# A nanobody against a Bacteroidales PqqD family protein

The starting design is a 118-residue nanobody that lies across a helical face and an adjoining loop of its target, a PqqD family protein from Bacteroidales.

Target sequence: MKVKPGFKLLTVCGEHMVISEGVENINFDNIISMNESAAYLWQHAQSCPSFTIDDLVEWMVQEYDVESSVAAIDCKDIANQWESAGLIEPD

Starting nanobody: QVQLVESGGGLVQAGGSLRLSCAASRSDARLIFMGWYRQAPGKQRELVADILRRGTTKYADSVKGRFTIARDNAKNTAYLQMNSLKPEDTAVYYCNAVDSLEGFEGLWGQGTQVTVSS

A model of the two together, with the target as the first chain:
Amino acid sequence: MKVKPGFKLLTVCGEHMVISEGVENINFDNIISMNESAAYLWQHAQSCPSFTIDDLVEWMVQEYDVESSVAAIDCKDIANQWESAGLIEPD
Amino acid sequence: QVQLVESGGGLVQAGGSLRLSCAASRSDARLIFMGWYRQAPGKQRELVADILRRGTTKYADSVKGRFTIARDNAKNTAYLQMNSLKPEDTAVYYCNAVDSLEGFEGLWGQGTQVTVSS
């Protein structure tokens, strides 16, 4: 998997959101909200040429005190949300 | 479809060693992590150790320095080396994993009895 080009993470008043770069006027209808752990994983994923679910789980368990079984489910759900929102593509 | 096959349990004297093995039935399974939980009679199941595909390990405080977990990704097999065994390590040990290629369902082995006599 890899992050599609042209997306930027913003954090405003503790809220995390991803917007399309190059939009001359920010259109709030094009904003994709993220919780804290998803935003953390997004920053890692966006800095890589490609990533897998293993990468997401590794990053999550290194930052958070969470069981590997819980991290596996959460990371799958996050990746599914990114795919459904059109933020990522297969290699 | 993927099954976990456990081996290596048994009866051992206190201070002894055992090595548990857990092998996936298919070498093409992609296991995000592999690890062991244990359950003593009348107690809740607890994590003993696990290891992520990339080698990051996690241990229960009660086994740190005595147990070592490793995995061979080519064989989809995990090993738990248990040294300096104590009677309180007596339990059924269950191998646990998640296969990322087949629905992210939790996989559990049949359980292996470990008995440590004083």

Numbering runs sequentially along each chain and follows no antibody scheme. Every structure here is a prediction, and every effect on binding is computed from those models rather than measured.

The binder's I32, F33, L52 and F104 rest on the target's helices. Around them, its R30, R54 and K58 form salt bridges with target D54, D55 and D65 respectively. Its Y37, D50 and T56 add hydrogen bonds to target E67, S68 and E58. This design is the first running best.

## The helical face and its acidic rim

Problem 1. Binder D50 in CDR2 hydrogen-bonds to target S68, and F104 in CDR3 lies against target I53, A72 and K76. What do D50L and F104V do?

Solution. Predicted binding is weaker, and the mutant cannot be placed reliably on the target. Leucine's side chain cannot hydrogen-bond and valine covers less surface than a ring, so either mutation could be responsible.

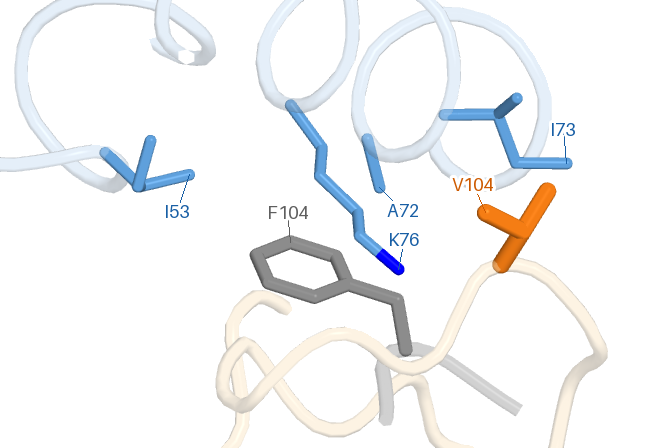
F104V beside target I53, A72 and K76, with the old side chain gray, the new one orange and target residues blue. Throughout, dashed lines are the polar contacts of just the one model drawn; a bond that most other predictions lack is treated as absent in the text.

Problem 2. Binder I32 in CDR1 rests on target V57, while V98 in CDR3 grazes target A72. What follows from I32L with V98Y?

Solution. The pair weakens predicted binding and leaves the pose uncertain. Altered branching at 32 or a bulky ring at 98 may fit poorly against the helices.

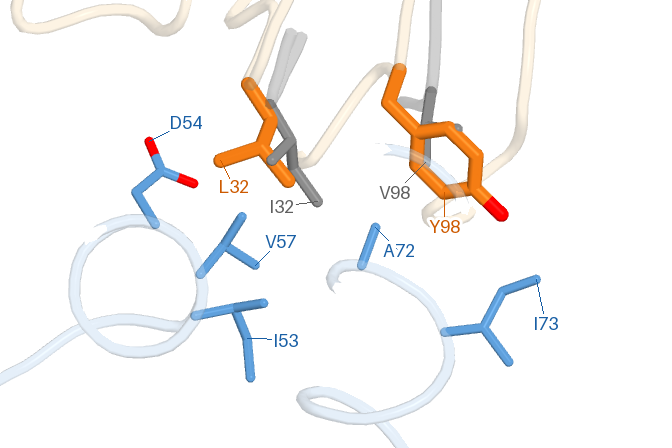
I32L and V98Y near target I53, V57, A72 and I73.

Problem 3. Binder F33 covers target S68 and S69, K58 engages target D65 and the V66 backbone, and the G103 backbone hydrogen-bonds to target K76. How do F33N, K58A and G103D fare?

Solution. Predicted binding is far weaker, with no dependable pose. Removing an aromatic surface and a salt bridge together is a plausible cause, though the three mutations cannot be separated.

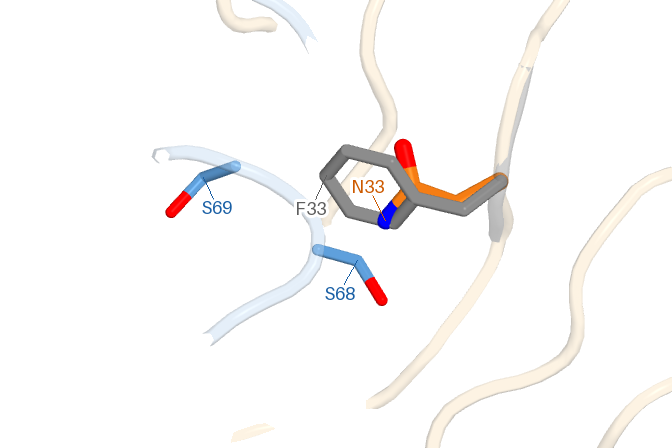
F33N overlaid on the earlier pose, beside target S68 and S69.

Problem 4. Binder A29 has no lasting contact, and I32 touches target V57. What happens with A29S and I32Y?

Solution. This mutant has weaker predicted binding and no settled placement. Tyrosine may be too large for the space at 32, although an effect of serine on the loop is also possible.

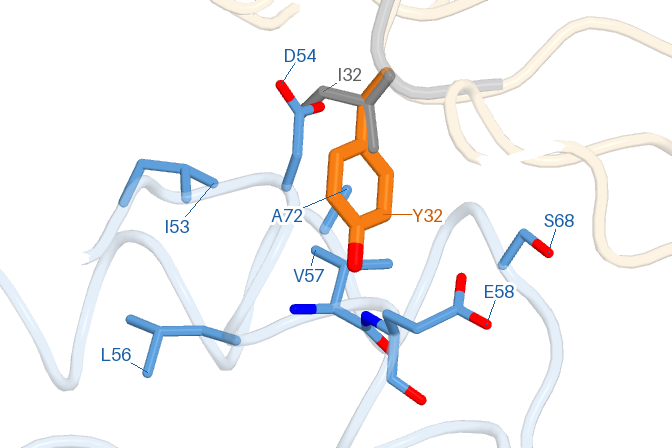
I32Y overlaid on the earlier pose, among target I53, D54, V57 and A72.

Problem 5. Binder R30 pairs with target D54, K58 with target D65, and the G103 backbone with target K76. What comes of R30Y, K58R and G103F?

Solution. Binding is predicted to be weaker, and the model is too uncertain to show new contacts. The lost charge at 30, the larger charged group at 58 or the added bulk at 103 could each contribute.

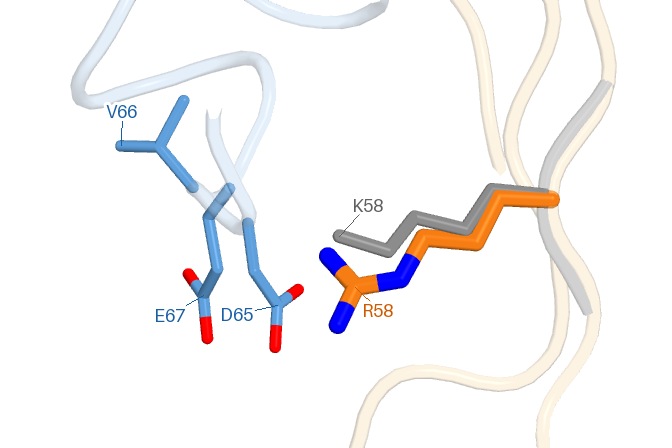
K58R overlaid on the earlier pose, beside target D65, V66 and E67.

Problem 6. Binder I32 and L52 share target V57, and L52 also meets target E58 and V61. What is the effect of I32F with L52S?

Solution. Predicted binding becomes far weaker, and no clear pose emerges. Serine probably leaves the two target valines poorly covered, while phenylalanine may crowd the neighbouring space.

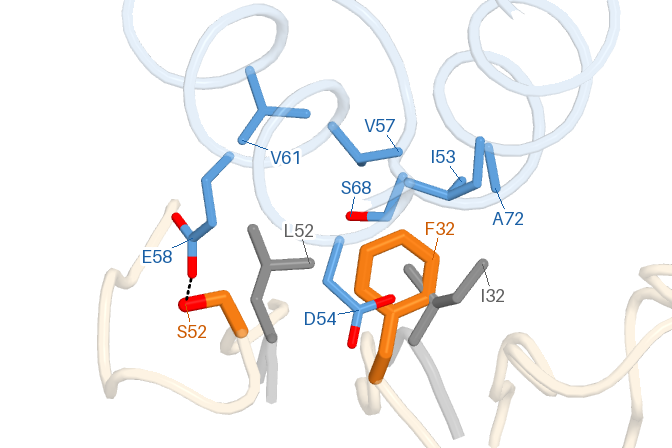
I32F and L52S near target V57, E58 and V61.

Problem 7. Binder F33 lies on target S68 and S69, R53 leans on target D54, and R54 pairs with target D55. How does a mutant with F33T, R53V and R54L compare?

Solution. Its predicted binding is far weaker, and its position is unresolved. It gives up a ring and two positive charges facing an acidic patch, which probably costs both packing and electrostatic attraction.

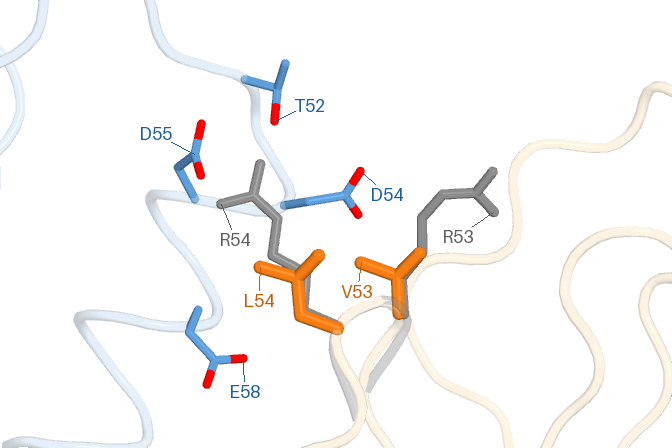
R53V and R54L overlaid on the earlier pose, near target D54, D55 and E58.

Problem 8. Binder D50 hydrogen-bonds to target S68, and L52 covers target V57, E58 and V61. What do D50N and L52F bring?

Solution. They bring far weaker predicted binding, without a trustworthy pose. Both look conservative, but asparagine changes charge and hydrogen bonding, and phenylalanine is larger and flatter than leucine. This part of CDR2 seems to need a close fit.

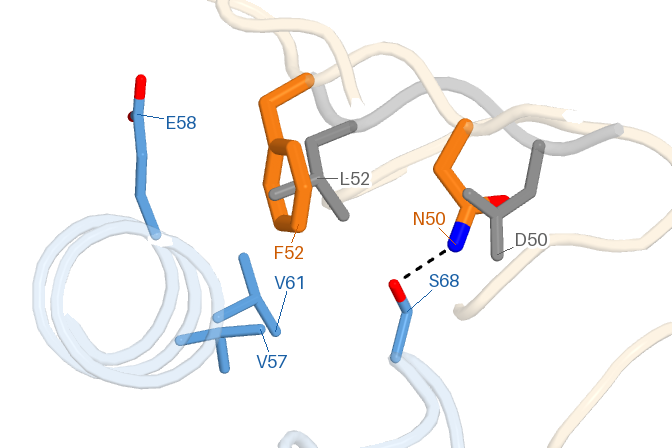
D50N and L52F near target V57, E58, V61 and S68.

Problem 9. Binder I32 contacts target V57, while K58 forms a salt bridge with target D65 and a hydrogen bond to the V66 backbone. What results from I32V and K58Q?

Solution. Predicted binding is about the same, so the starting design remains the running best. V32 still reaches target V57. Q58 loses the salt bridge but keeps the backbone bond and adds a hydrogen bond to target S68, which may compensate.

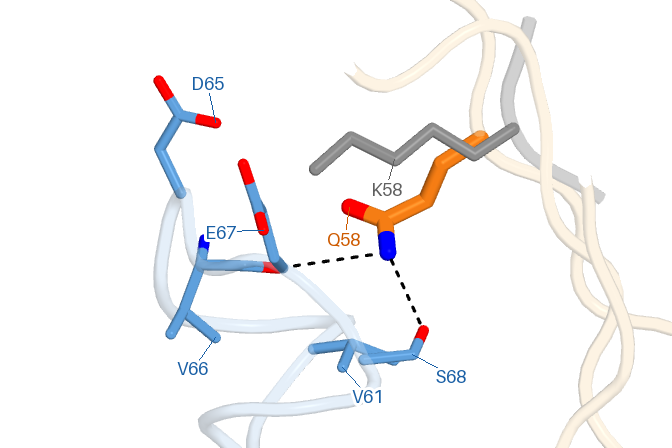
K58Q beside target D65, V66 and S68.

## The target's aspartate pair and the CDR3 flank

Problem 10. Binder R54 pairs with target D55, and the G103 backbone hydrogen-bonds to target K76. What happens with R54K and G103D?

Solution. Predicted binding is stronger, and this mutant becomes the running best. K54 keeps the salt bridge and also lies against target E58, while D103 makes no lasting contact. Binder I32 now reaches target I53 and K76, F33 reaches target A72, and F104 leaves target I53. A small resettling of the interface may explain the gain, but neither mutation can be credited alone.

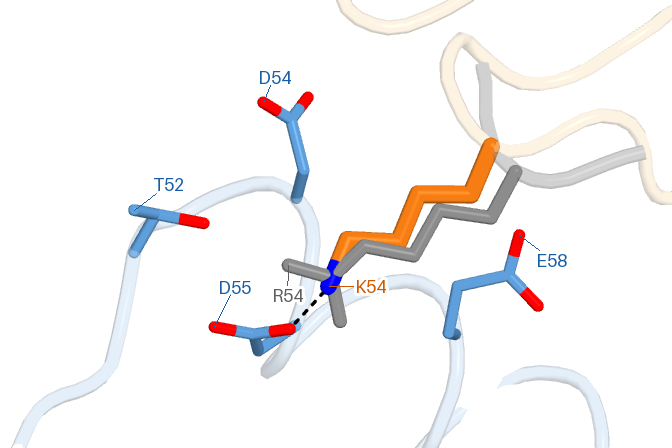
R54K beside target D54, D55 and E58.

Problem 11. Binder R30 forms a salt bridge with target D54, and K54 meets target D55 and E58. How do R30Y and K54R fare?

Solution. The pair strengthens predicted binding and is carried forward along with D103. Y30 both hydrogen-bonds to target D54 and rests against it. The restored R54 pairs with target D55, touches target D54 and hydrogen-bonds to target T52. Binder Y37 and D50 also fit more closely against target E67 and S68, so the benefit may be spread across the interface.

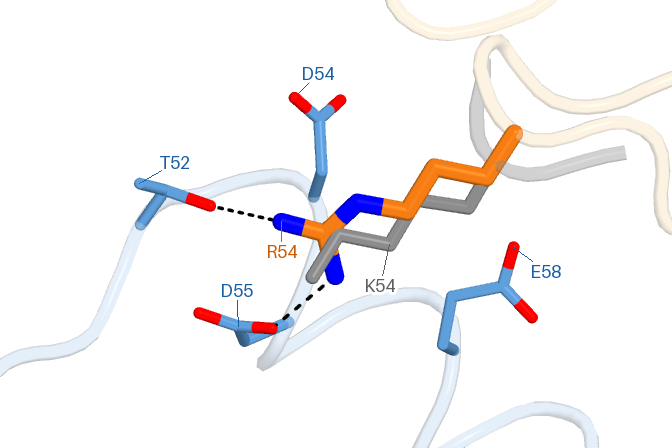
K54R beside target T52, D54 and D55.

Problem 12. Binder Y30 sits on target D54, and D50 hydrogen-bonds to both the side chain and backbone of target S68. What follows from Y30R with D50S?

Solution. Predicted binding is weaker. R30 regains its salt bridge, but S50 only brushes target S68. Neighbouring contacts shift, with binder R53 pairing with target D54 and F33 leaving target A72. The likeliest cost is at 50, where serine seems too short to reproduce aspartate's hydrogen bonds.

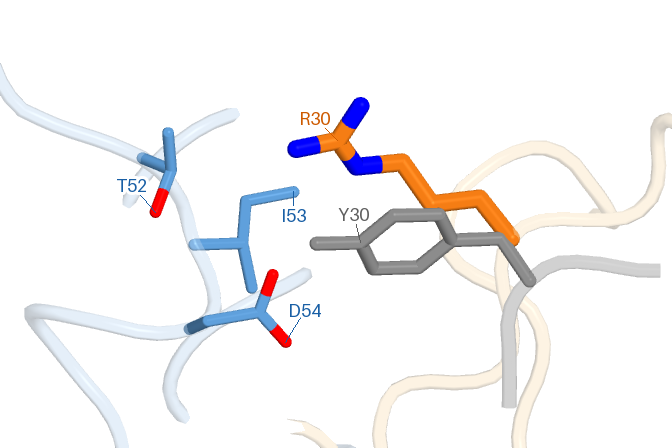
Y30R beside target T52, I53 and D54.

Problem 13. In the running best, binder V98 touches target A72, F104 touches target K76, and L101 has no regular partner. What do V98I, L101S and F104W do?

Solution. Stronger predicted binding makes this the running best. I98 rests on target I73, W104 spans target I53, A72 and K76, and S101 stays free of lasting contacts. Binder K58 settles against target V66 and E67, while I32 loosens its contacts. The larger hydrophobic side chains plausibly cover the helices better, though all three mutations arrive together.

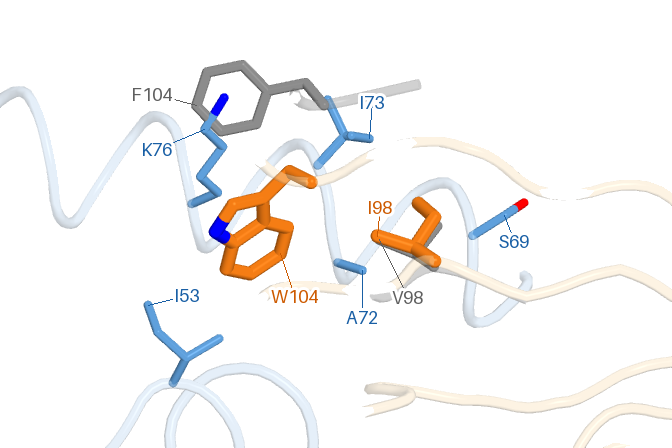
V98I and F104W near target I53, A72, I73 and K76.

## The centre of the interface

Problem 14. Binder Y30 meets target D54, F33 covers target S68, S69 and A72, and L52 lies on target V57 and E58. What comes of Y30H, F33I and L52E?

Solution. Binding is predicted to be far weaker, and no reliable arrangement is found. Glutamate at 52 would put a negative charge beside a valine and another glutamate, an unfavourable setting. Losing the ring at 33 may add to the cost.

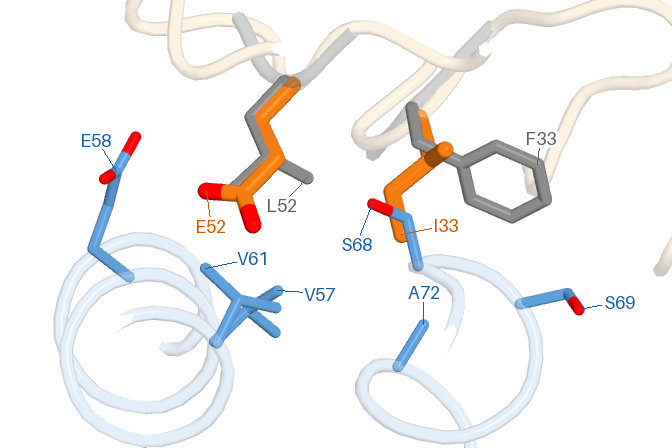
F33I and L52E overlaid on the earlier pose, near target V57, E58, S68 and S69.

Problem 15. Binder I32 now only skims the helices, F33 covers target S68, S69 and A72, and R54 pairs with target D55 while touching target D54 and E58. What is the effect of I32L, F33L and R54M?

Solution. The mutant shows weaker predicted binding. L32 reaches target D54 and A72, but L33 holds only the two serines. M54 preserves arginine's packing without its salt bridge, and binder Y37 loses target E67 and S69. Similar shape apparently cannot replace the charge, the ring or both.

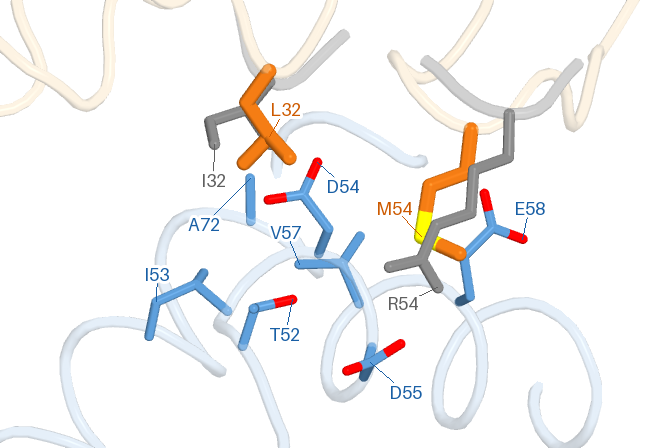
I32L and R54M near target D54, D55, E58 and A72.

Problem 16. Binder D50 holds target S68, L52 rests on target V57 and E58, and N96 grazes target S69. How do D50E, L52Y and N96Q compare?

Solution. Predicted binding turns far weaker, with the pose in doubt. All three side chains grow, so crowding at the centre is a reasonable guess.

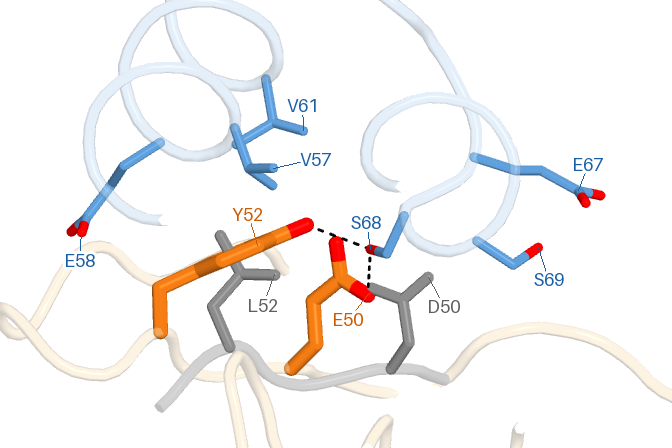
D50E and L52Y near target V57, E58, V61 and S68.

Problem 17. Binder I32 lightly touches target I53, D54, V57 and A72, while F33 lies on target S68, S69 and A72. What happens with I32G and F33R?

Solution. The result is far weaker predicted binding and no credible placement. Glycine may loosen CDR1, and arginine puts a flexible, charged chain where a flat ring fits the helix.

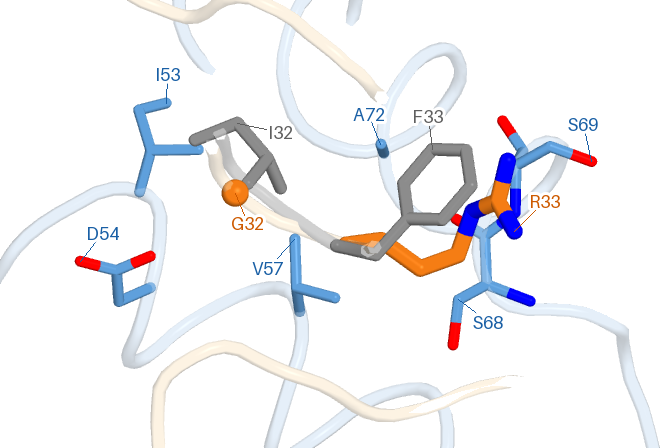
I32G and F33R overlaid on the earlier pose, near target V57, S68, S69 and A72.

## The edge around target I53 and D54

Problem 18. Binder Y30 hydrogen-bonds to target D54, and W104 spans target I53, A72 and K76. What results from Y30R with W104F?

Solution. These reversions weaken predicted binding. R30 forms a salt bridge with target D54, and F104 keeps target I53 and K76 but misses A72. Binder F33 also loses that alanine, and D50 sits less closely on target S68. The smaller ring at 104 may fill the site less well.

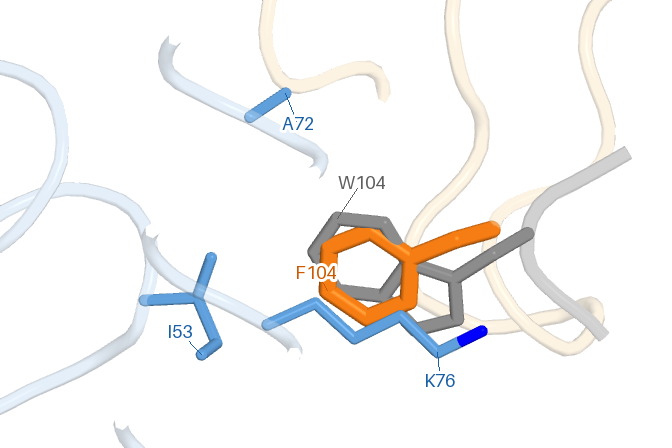
W104F beside target I53, A72 and K76.

Problem 19. Binder Y30 rests on and hydrogen-bonds to target D54, while S100 has no lasting contact. What do Y30R and S100T do?

Solution. Predicted binding is essentially unchanged, and the running best stands. Neither new residue holds a contact, but binder R53 pairs with target D54 and R54 hydrogen-bonds to target T52, perhaps making up for the tyrosine. This tolerance suggests that D50S and W104F account for most of the losses in mutants 12 and 18.

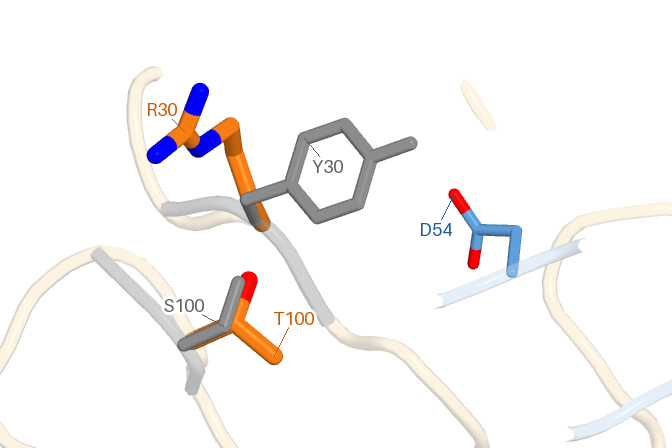
Y30R and S100T with target D54.

## What the target wants from a binder

The best design overall is mutant 13, whose predicted binding is far stronger than the starting design's. It carries R30Y, V98I, L101S, G103D and F104W.

Final nanobody: QVQLVESGGGLVQAGGSLRLSCAASRSDAYLIFMGWYRQAPGKQRELVADILRRGTTKYADSVKGRFTIARDNAKNTAYLQMNSLKPEDTAVYYCNAIDSSEDWEGLWGQGTQVTVSS

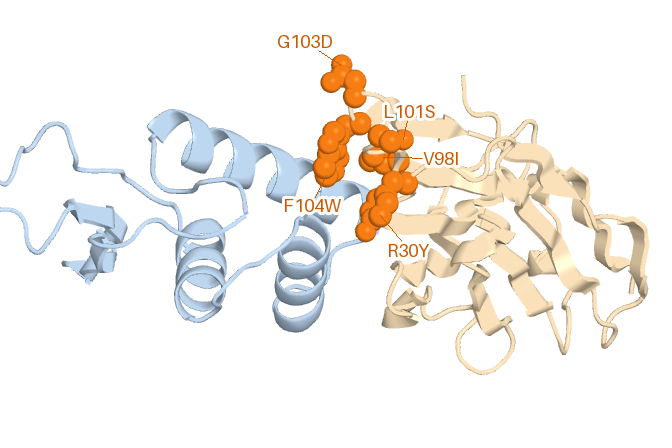
The final complex, with the target pale blue, the binder pale orange and side chains that differ from the start as orange spheres.

At the centre, the predictions favor the binder's aromatic F33 over target S68, S69 and A72, its short, hydrogen-bonding D50 at target S68, and its aliphatic L52 on target V57 and E58. Every mutant altering one of these has weaker predicted binding, though each also carries other mutations. In CDR3, they favor large hydrophobic side chains, with I98 on target I73 and W104 across target I53, A72 and K76.

Along the acidic rim, the predictions favor positive charges and hydrogen-bond donors. Arginine or lysine at binder position 54 pairs with target D55, and binder K58 pairs with target D65, although glutamine appears tolerable there. Binder Y37 and T56 hydrogen-bond to target E67 and E58. Binder Y30 suits target D54 but seems replaceable by arginine.

The same predictions argue against removing the ring at binder position 33, replacing the aspartate at 50, putting polar or aromatic residues at 52, neutralising 54 or shrinking 104. At 32, they favor a modest branched side chain, isoleucine or valine, over an aromatic ring.